# A helical minibinder against a Bacteroidaceae anti-sigma factor antagonist

The binder covers a mostly helical surface of an anti-sigma factor antagonist from Bacteroidaceae, where greasy side chains lie among serines, a tyrosine and positive charges. All structures here are computed, and every gain, loss or tie is an estimate rather than a measurement.

Target sequence: MEIKIENTGDRIVVSLIGRLDTITVGELEQQVLPLLKAGTDMLFDCNGLEYISSSGLRLILLAHKKLSASEGRLALSNVAPSIKSIFDMTGFTSLLNFE

Starting binder, 94 residues: PSPIERLLEAAEAFEREDFPPAIAEAIRRAKEAIREARDDEDDDEVIRRVLEVFDALHEEAQRSGRSFLSPRQREAAEELKEAFTRFVEAADAQ

A model of the two together, with the target as the first chain:
Amino acid sequence: MEIKIENTGDRIVVSLIGRLDTITVGELEQQVLPLLKAGTDMLFDCNGLEYISSSGLRLILLAHKKLSASEGRLALSNVAPSIKSIFDMTGFTSLLNFE
Amino acid sequence: PSPIERLLEAAEAFEREDFPPAIAEAIRRAKEAIREARDDEDDDEVIRRVLEVFDALHEEAQRSGRSFLSPRQREAAEELKEAFTRFVEAADAQ
Repeated sequence: MEIKIENTGDRIVVSLIGRLDTITVGELEQQVLPLLKAGTDMLFDCNGLEYISSSGLRLILLAHKKLSASEGRLALSNVAPSIKSIFDMTGFTSLLNFE
Repeated sequence: PSPIERLLEAAEAFEREDFPPAIAEAIRRAKEAIREARDDEDDDEVIRRVLEVFDALHEEAQRSGRSFLSPRQREAAEELKEAFTRFVEAADAQ
């Protein structure tokens, strides 16, 4: 899995390339948790995301919860139909912000 | 009832439907985590265990085909999804 983080001044863009699963979720967590400061506007760019497991979903919820509780926000973009179906199945589509 | 109590009711209803063993084991673990969270407020463990139920459902659908669920099983899964969504929303709003 490849992770690219860019601060554009207005938001932090985290690009996810490959598989977000039990093997790779720890690396993403380590890079993202320090960035979940109060008021942060974060975007997960899923253009390169090929797969997501329950462990990946859990991390996305954690980030969403932390940012929402601290007057920030998390959004997701470029989510492929196959990945979107996983969000739909768990009910996460109604909970998360998609751009 | 509170979001966690509604989630427990949905999990119990789900458990009563005769799902394949992997799904039945996953819901049993989720139900236990839900009960414990009423006392210790460990929402993260609840989320982990309920997502494992959805993983088990997804894996079985891939192995057996999308239509392996009866109408009653499908309704129970939808009710679990709805109650889970409400629980997660409440946890976020705290």

The binder's helix 3 runs past target Ser54, Arg58, Met89 and Thr90, while its helix 4 reaches target Gly91, Leu95 and Lys65. Each variant makes one or two swaps in the reference, the best binder so far, and is compared with it.

## The edges of helices 3 and 4

Q: What does D44G do in helix 3?

A: The variant ranks worse. Binder Asp44 only grazes target Arg58, and with glycine the complex cannot be modelled reliably. Losing a negative charge near that arginine may matter.

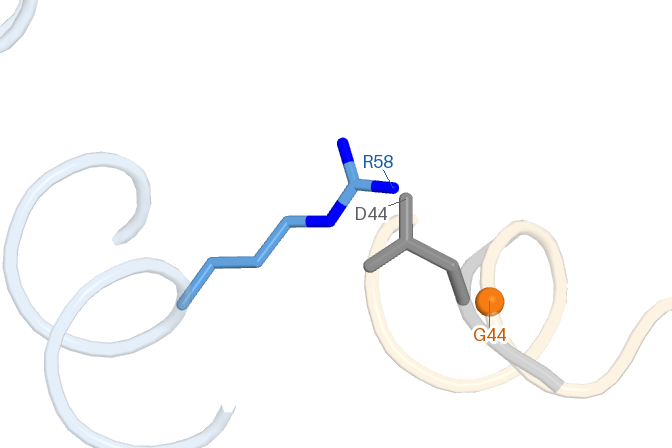
D44G beside target Arg58, with the old side chain gray, the new one orange and target residues blue. Only one of the repeated predictions is pictured each time, with dashes for its possible hydrogen bonds; the text goes by what most predictions agree on, which may be fewer bonds.

Q: How do K81H and T85Y fare in helix 4?

A: They are predicted to bind worse. Binder Lys81 lies against target Thr90 and Gly91, and binder Thr85 against target Leu95. With rings at both positions, the binder's placement becomes uncertain, and neither swap can be singled out.

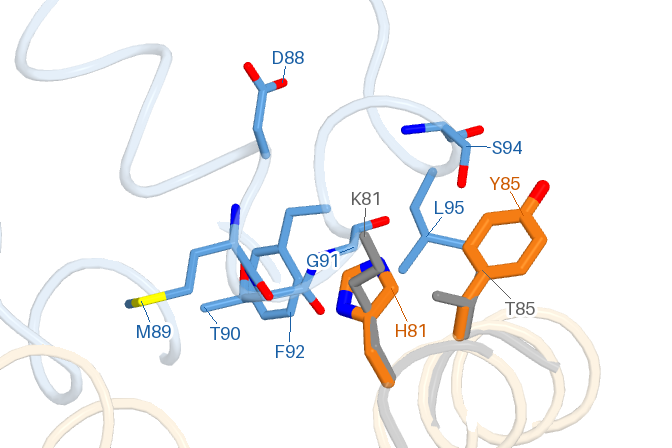
K81H and T85Y laid onto the reference pose, near target Thr90, Gly91 and Leu95.

Q: What about a large side chain, D44W?

A: It ranks worse, with no dependable model of the complex. Tiny and bulky replacements both lose, which suggests that binder Asp44 contributes its charge, though its faint contact with target Arg58 explains little.

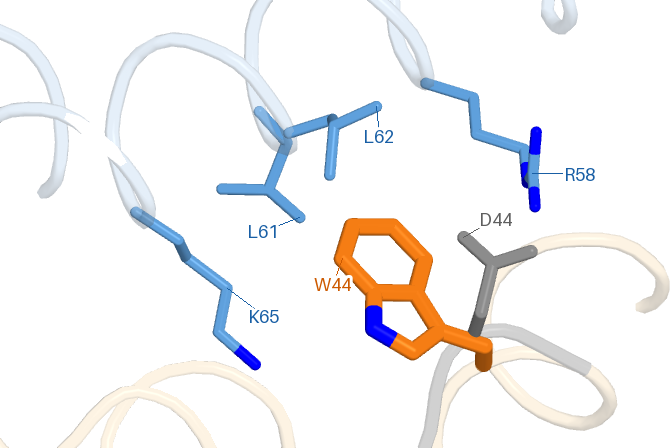
D44W with target Arg58, Leu61, Leu62 and Lys65.

Q: What comes of E41G, in a loop, with R48Q?

A: This variant ranks better and becomes the reference. Binder Arg48 sits close to the like charge of target Arg58, whereas neutral Gln48 hydrogen bonds to it. Binder His58 also gains contact with target Ile86. Position 41 makes no lasting target contact either way. Relief of repulsion is plausible, but the pair shares the credit.

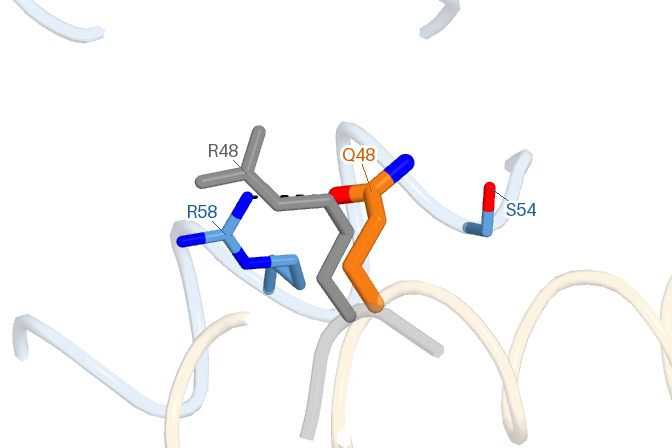
R48Q with target Ser54 and Arg58.

Q: What if Q48R restores the arginine, alongside E59Q?

A: The ranking is about level, so the reference stays. Binder Arg48 touches target Arg58 without the hydrogen bond, and binder position 59 skims target Tyr51 as before. This cautions against crediting the earlier gain to Gln48 alone.

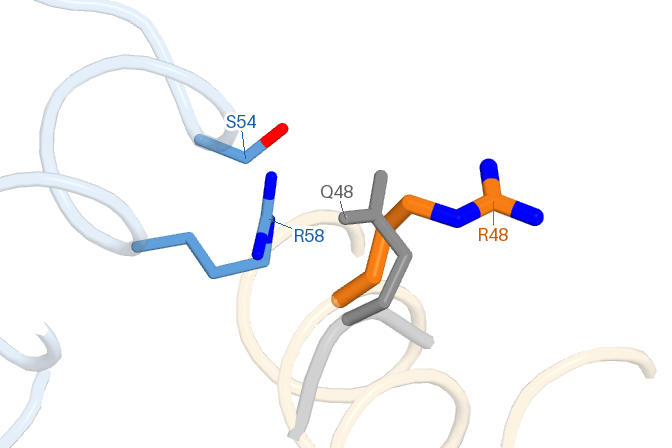
Q48R with target Ser54 and Arg58.

## The middle of helix 3

Q: How does the binder take L51N with F54K?

A: Predicted binding is far worse. Binder Leu51 nestles among target Ser54, Leu57, Arg58, Thr90 and Phe92, and binder Phe54 rests on target Met89 and Thr90. The variant has no trustworthy placement, probably because polar groups are costly to bury in this largely greasy patch.

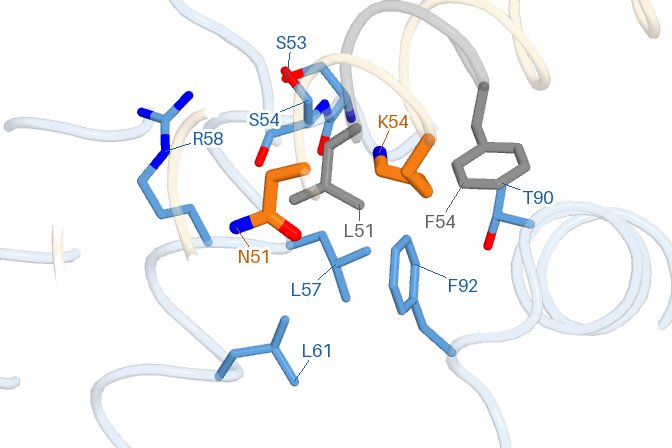
L51N and F54K near target Leu57, Arg58, Thr90 and Phe92.

Q: And Q48Y with L51W?

A: This pair ranks far worse, and its arrangement on the target is uncertain. Tryptophan may not fit where binder Leu51 sits, and tyrosine replaces the amide that bonds to target Arg58. Their effects cannot be separated.

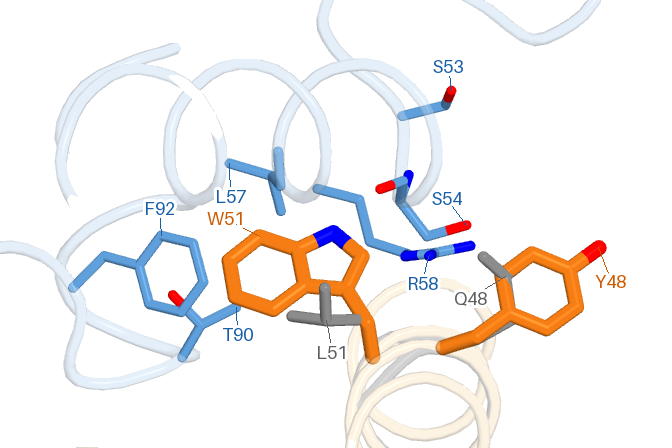
Q48Y and L51W laid onto the reference pose, near target Ser54, Leu57, Arg58 and Phe92.

## Around target Leu95

Q: What is the effect of E52L with T85M?

A: The variant ranks about the same and is set aside. Binder position 52 still only brushes target Ser54. Binder Met85 reaches beyond target Leu95 to Gly91 and Phe92, but binder Val88 and Glu89 lose touch with that leucine. The changes may cancel.

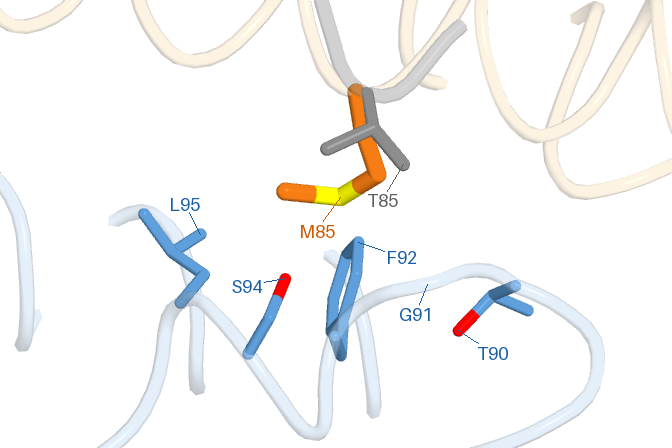
T85M with target Gly91, Phe92 and Leu95.

Q: Where do E59N and E89R leave the design?

A: It is predicted to bind better, and both swaps are carried forward. Binder Arg89 keeps the glutamate's contact with target Leu95 and adds a hydrogen bond to the backbone of target Ser94, as arginine's long reach and donor groups allow. Binder position 59 stays marginal to target Tyr51, and binder Phe84 loses contact with target Phe92. Neither swap is tested alone.

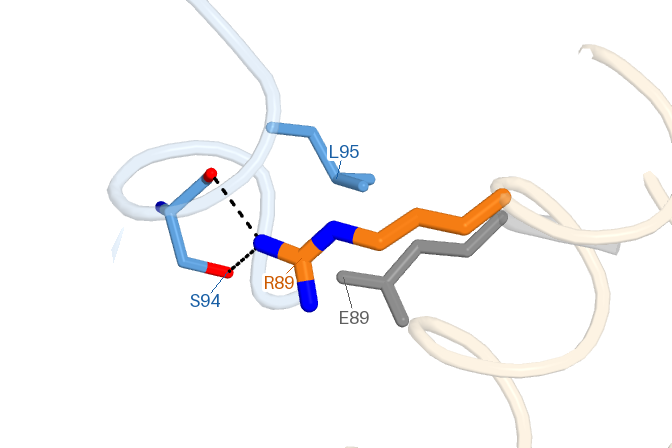
E89R with target Ser94 and Leu95.

## Around target Tyr51 and Ser54

Q: What does one extra carbon do in D55E?

A: The variant ranks far better and becomes the reference. Binder Asp55 hydrogen bonds to target Tyr51 and touches target Ser54. Glu55 keeps these contacts, meets target Ser53, and bonds to both the side chain and backbone of target Ser54. Binder Gln48 gains a bond to that serine too. The charge is unchanged, so reach is the likely explanation.

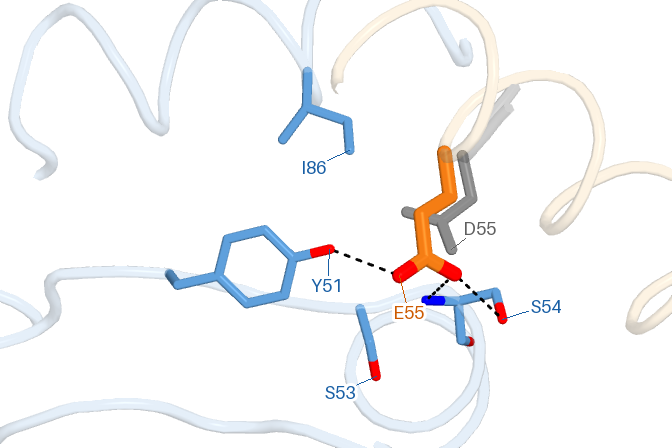
D55E with target Tyr51, Ser53 and Ser54.

Q: How does E52D perform with H58Y?

A: Predicted binding is better, and the reference takes both swaps. Binder Asp52 hydrogen bonds to target Ser54, which the glutamate hardly reaches. Binder Tyr58 keeps the histidine's contacts with target Ile86 and Met89, extends to target Tyr51 and Ser82, and bonds to the Ser82 backbone. Its larger, hydroxyl-tipped ring suits this mixed surface, though either swap could drive the gain.

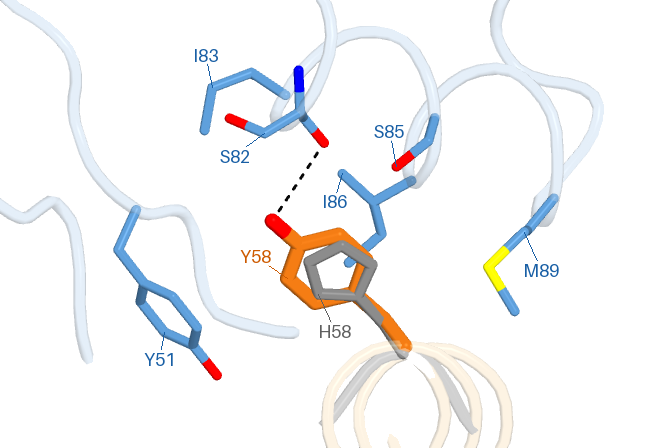
H58Y with target Tyr51, Ser82, Ile86 and Met89.

## Around target Met89 and Thr90

Q: What follows from F54M?

A: It ranks worse. Binder Phe54 covers target Met89 and Thr90, while methionine keeps only Thr90. Binder Tyr58 also loses its contact and bond with target Ser82. The broad ring may steady its neighbours in a way that a flexible chain cannot.

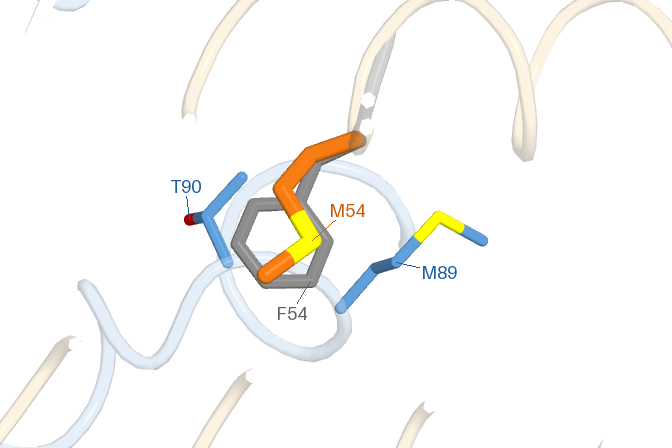
F54M with target Met89 and Thr90.

Q: What does K81L do by itself?

A: The variant is predicted to bind far worse. Binder Lys81 now spans target Met89, Thr90 and Gly91, but leucine misses Met89. Binder Phe54 and Leu57 also lose that methionine, and binder Tyr58 loses its bond to target Ser82. Length, positive charge or both appear to matter.

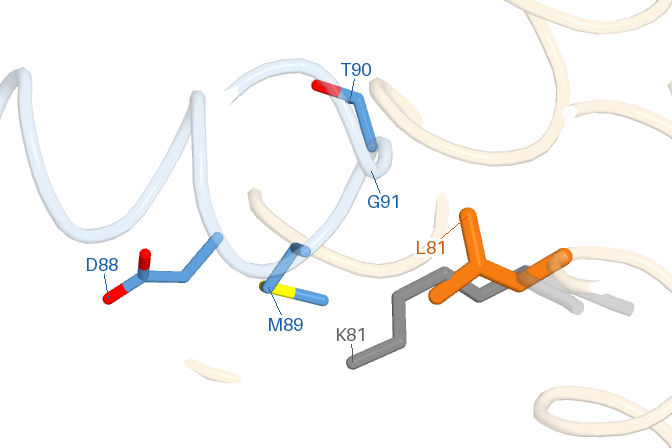
K81L with target Asp88, Met89, Thr90 and Gly91.

Q: How does K81R fare with T85V?

A: The ranking hardly moves, and the reference stands. Binder Arg81 keeps the lysine's contacts, while binder Val85 touches target Gly91 as well as Leu95. In exchange, binder Tyr58 sits less closely against target Ser82, and binder Arg89 loses a bond to target Ser94.

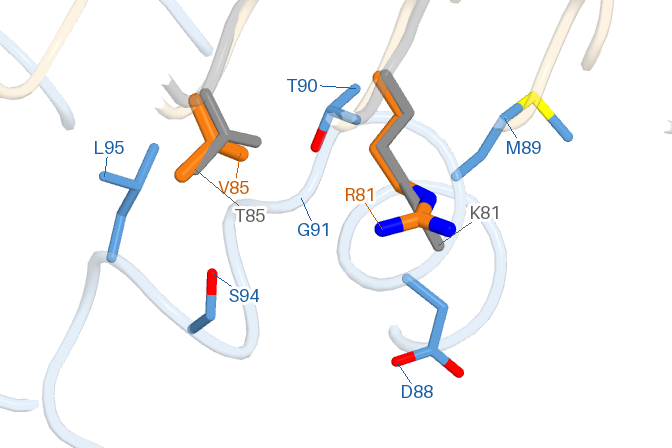
K81R and T85V with target Met89, Thr90, Gly91 and Leu95.

Q: And K81R with D92L?

A: Predicted binding is about unchanged, so neither swap is kept. Binder Arg81 again covers what lysine does. Binder Leu92 adds target Leu61 to the aspartate's contact with target Lys65. However, binder Leu57 parts from target Met89 and binder Tyr58 from target Ser82, perhaps offsetting that addition.

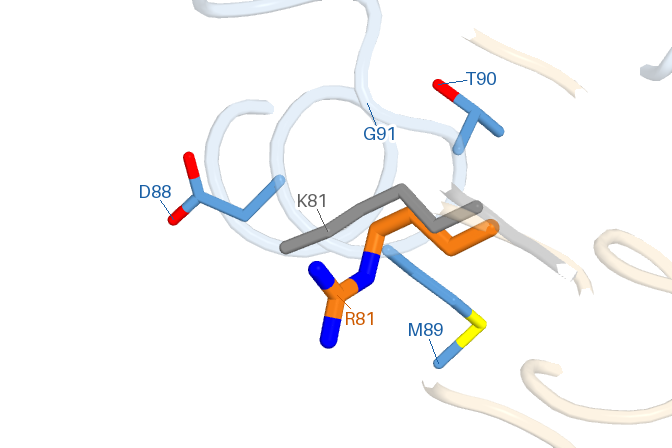
K81R with target Asp88, Met89, Thr90 and Gly91.

Q: What happens with D52Y and F54S?

A: The variant ranks far worse. Binder Tyr52 touches target Ser54 but lacks the aspartate's hydrogen bond. Binder Ser54 still meets target Met89 and Thr90, with much less greasy surface to offer, and binder Tyr58 lets go of target Ser82. Both swaps may contribute.

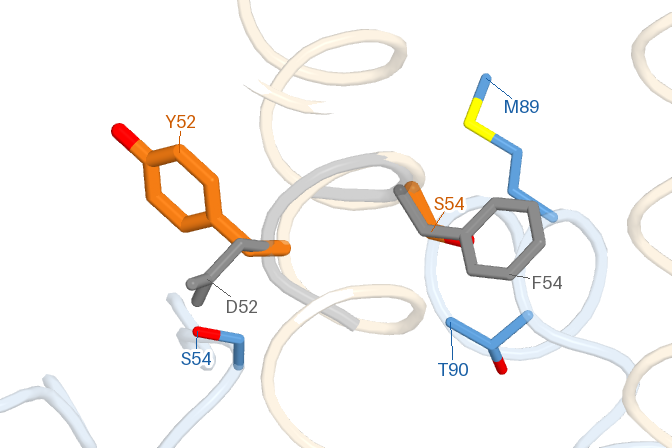
D52Y and F54S with target Ser54, Met89 and Thr90.

## Around target Leu57, Leu61 and Lys65

Q: What does K81R do with A91V?

A: The pair ranks level with the reference and is not adopted. Binder Arg81 preserves the lysine's contacts. Binder Ala91 has no stable target contact, and valine just grazes target Lys65. Binder Thr85 gains target Gly91, while binder Ile47 loses target Leu61.

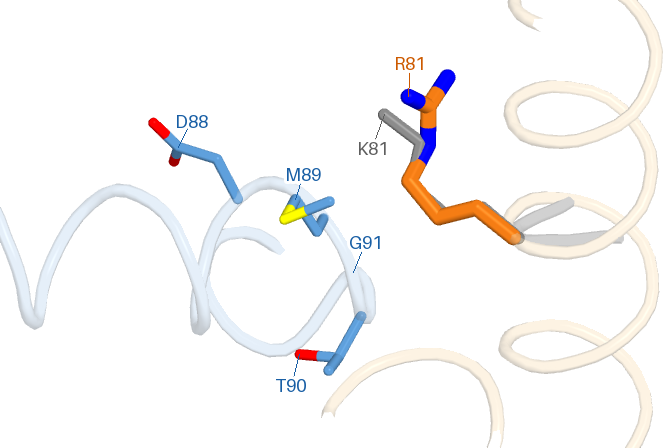
K81R with target Asp88, Met89, Thr90 and Gly91.

Q: And A91V alone?

A: It ranks about the same, leaving the reference in place. Binder Val91 again skims target Lys65, and binder Ile47 again loses target Leu61. Since the variants with and without K81R both tie, arginine seems an even substitute for binder Lys81.

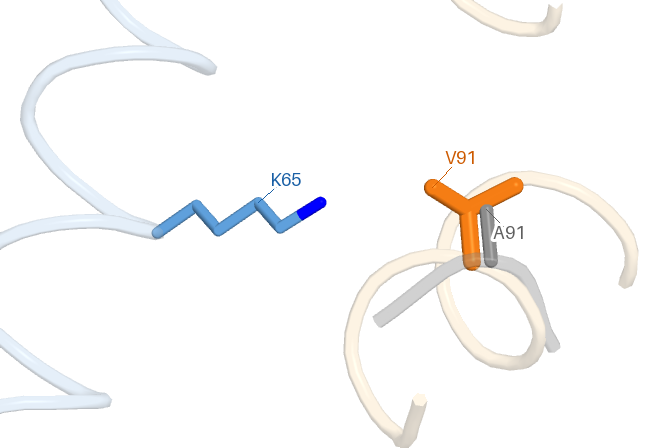
A91V with target Lys65.

Q: How does an isomer fare in L51I?

A: It is predicted to bind far worse. Binder Ile51 keeps the leucine's contacts with target Ser54, Leu57, Arg58 and Phe92, but misses Thr90. Binder Leu57 loses target Met89, and binder Tyr58 loses target Tyr51 and the bond to Ser82. A new salt bridge from binder Asp44 to target Lys65 does not compensate. Branching nearer the backbone may shift how the helix sits, so shape seems to matter as well as greasiness.

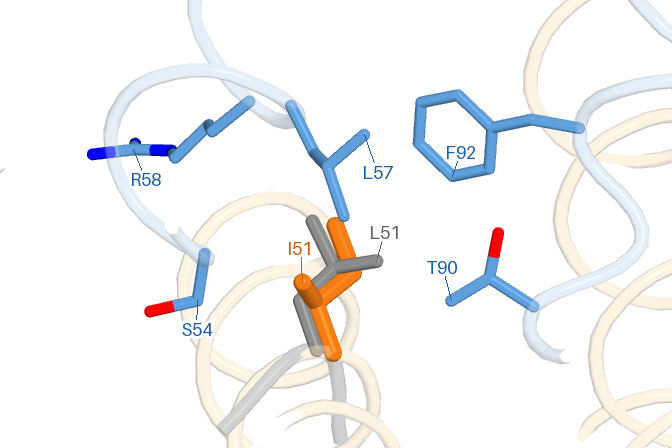
L51I with target Ser54, Leu57, Arg58, Thr90 and Phe92.

## The whole interface

The best design is the reference established by E52D and H58Y, which also carries E41G, R48Q, D55E, E59N and E89R. It ranks far better than the start, and its interface is modelled with confidence.

Final sequence: PSPIERLLEAAEAFEREDFPPAIAEAIRRAKEAIREARDDGDDDEVIQRVLDVFEALYNEAQRSGRSFLSPRQREAAEELKEAFTRFVRAADAQ

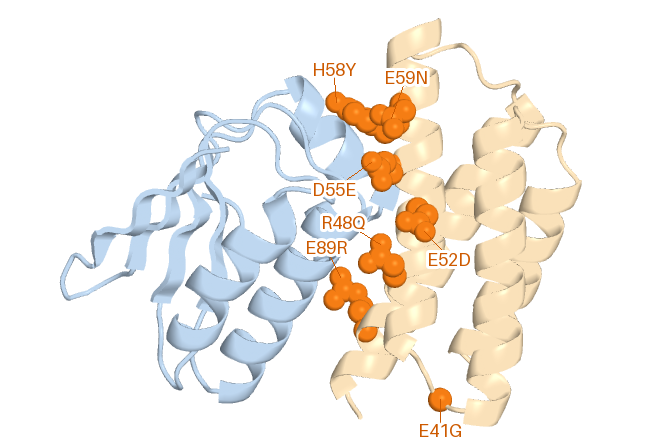
The final complex, with the target pale blue, the binder pale orange and side chains that differ from the start as orange spheres.

## What this target wants

The predictions favor a closely fitted greasy centre: binder Leu51 against target Leu57 and Phe92, and binder Phe54 over target Met89 and Thr90. Beside them, binder position 81 does best with a long, positive side chain, lysine or arginine.

Around that centre, they favor hydrogen bonds of the right reach. Binder Glu55, bridging target Tyr51 and Ser54, has the clearest support. Binder Gln48 and Asp52 at target Ser54, binder Tyr58 at target Ser82, and binder Arg89 at target Ser94 belong to improved variants, but each arrives with a second swap. Binder positions 85, 91 and 92 accept some greasier side chains without a net gain.

The predictions argue against replacing binder Leu51, even with isoleucine, giving up the ring of binder Phe54, putting leucine at binder position 81, or trading binder Asp44 for glycine or tryptophan.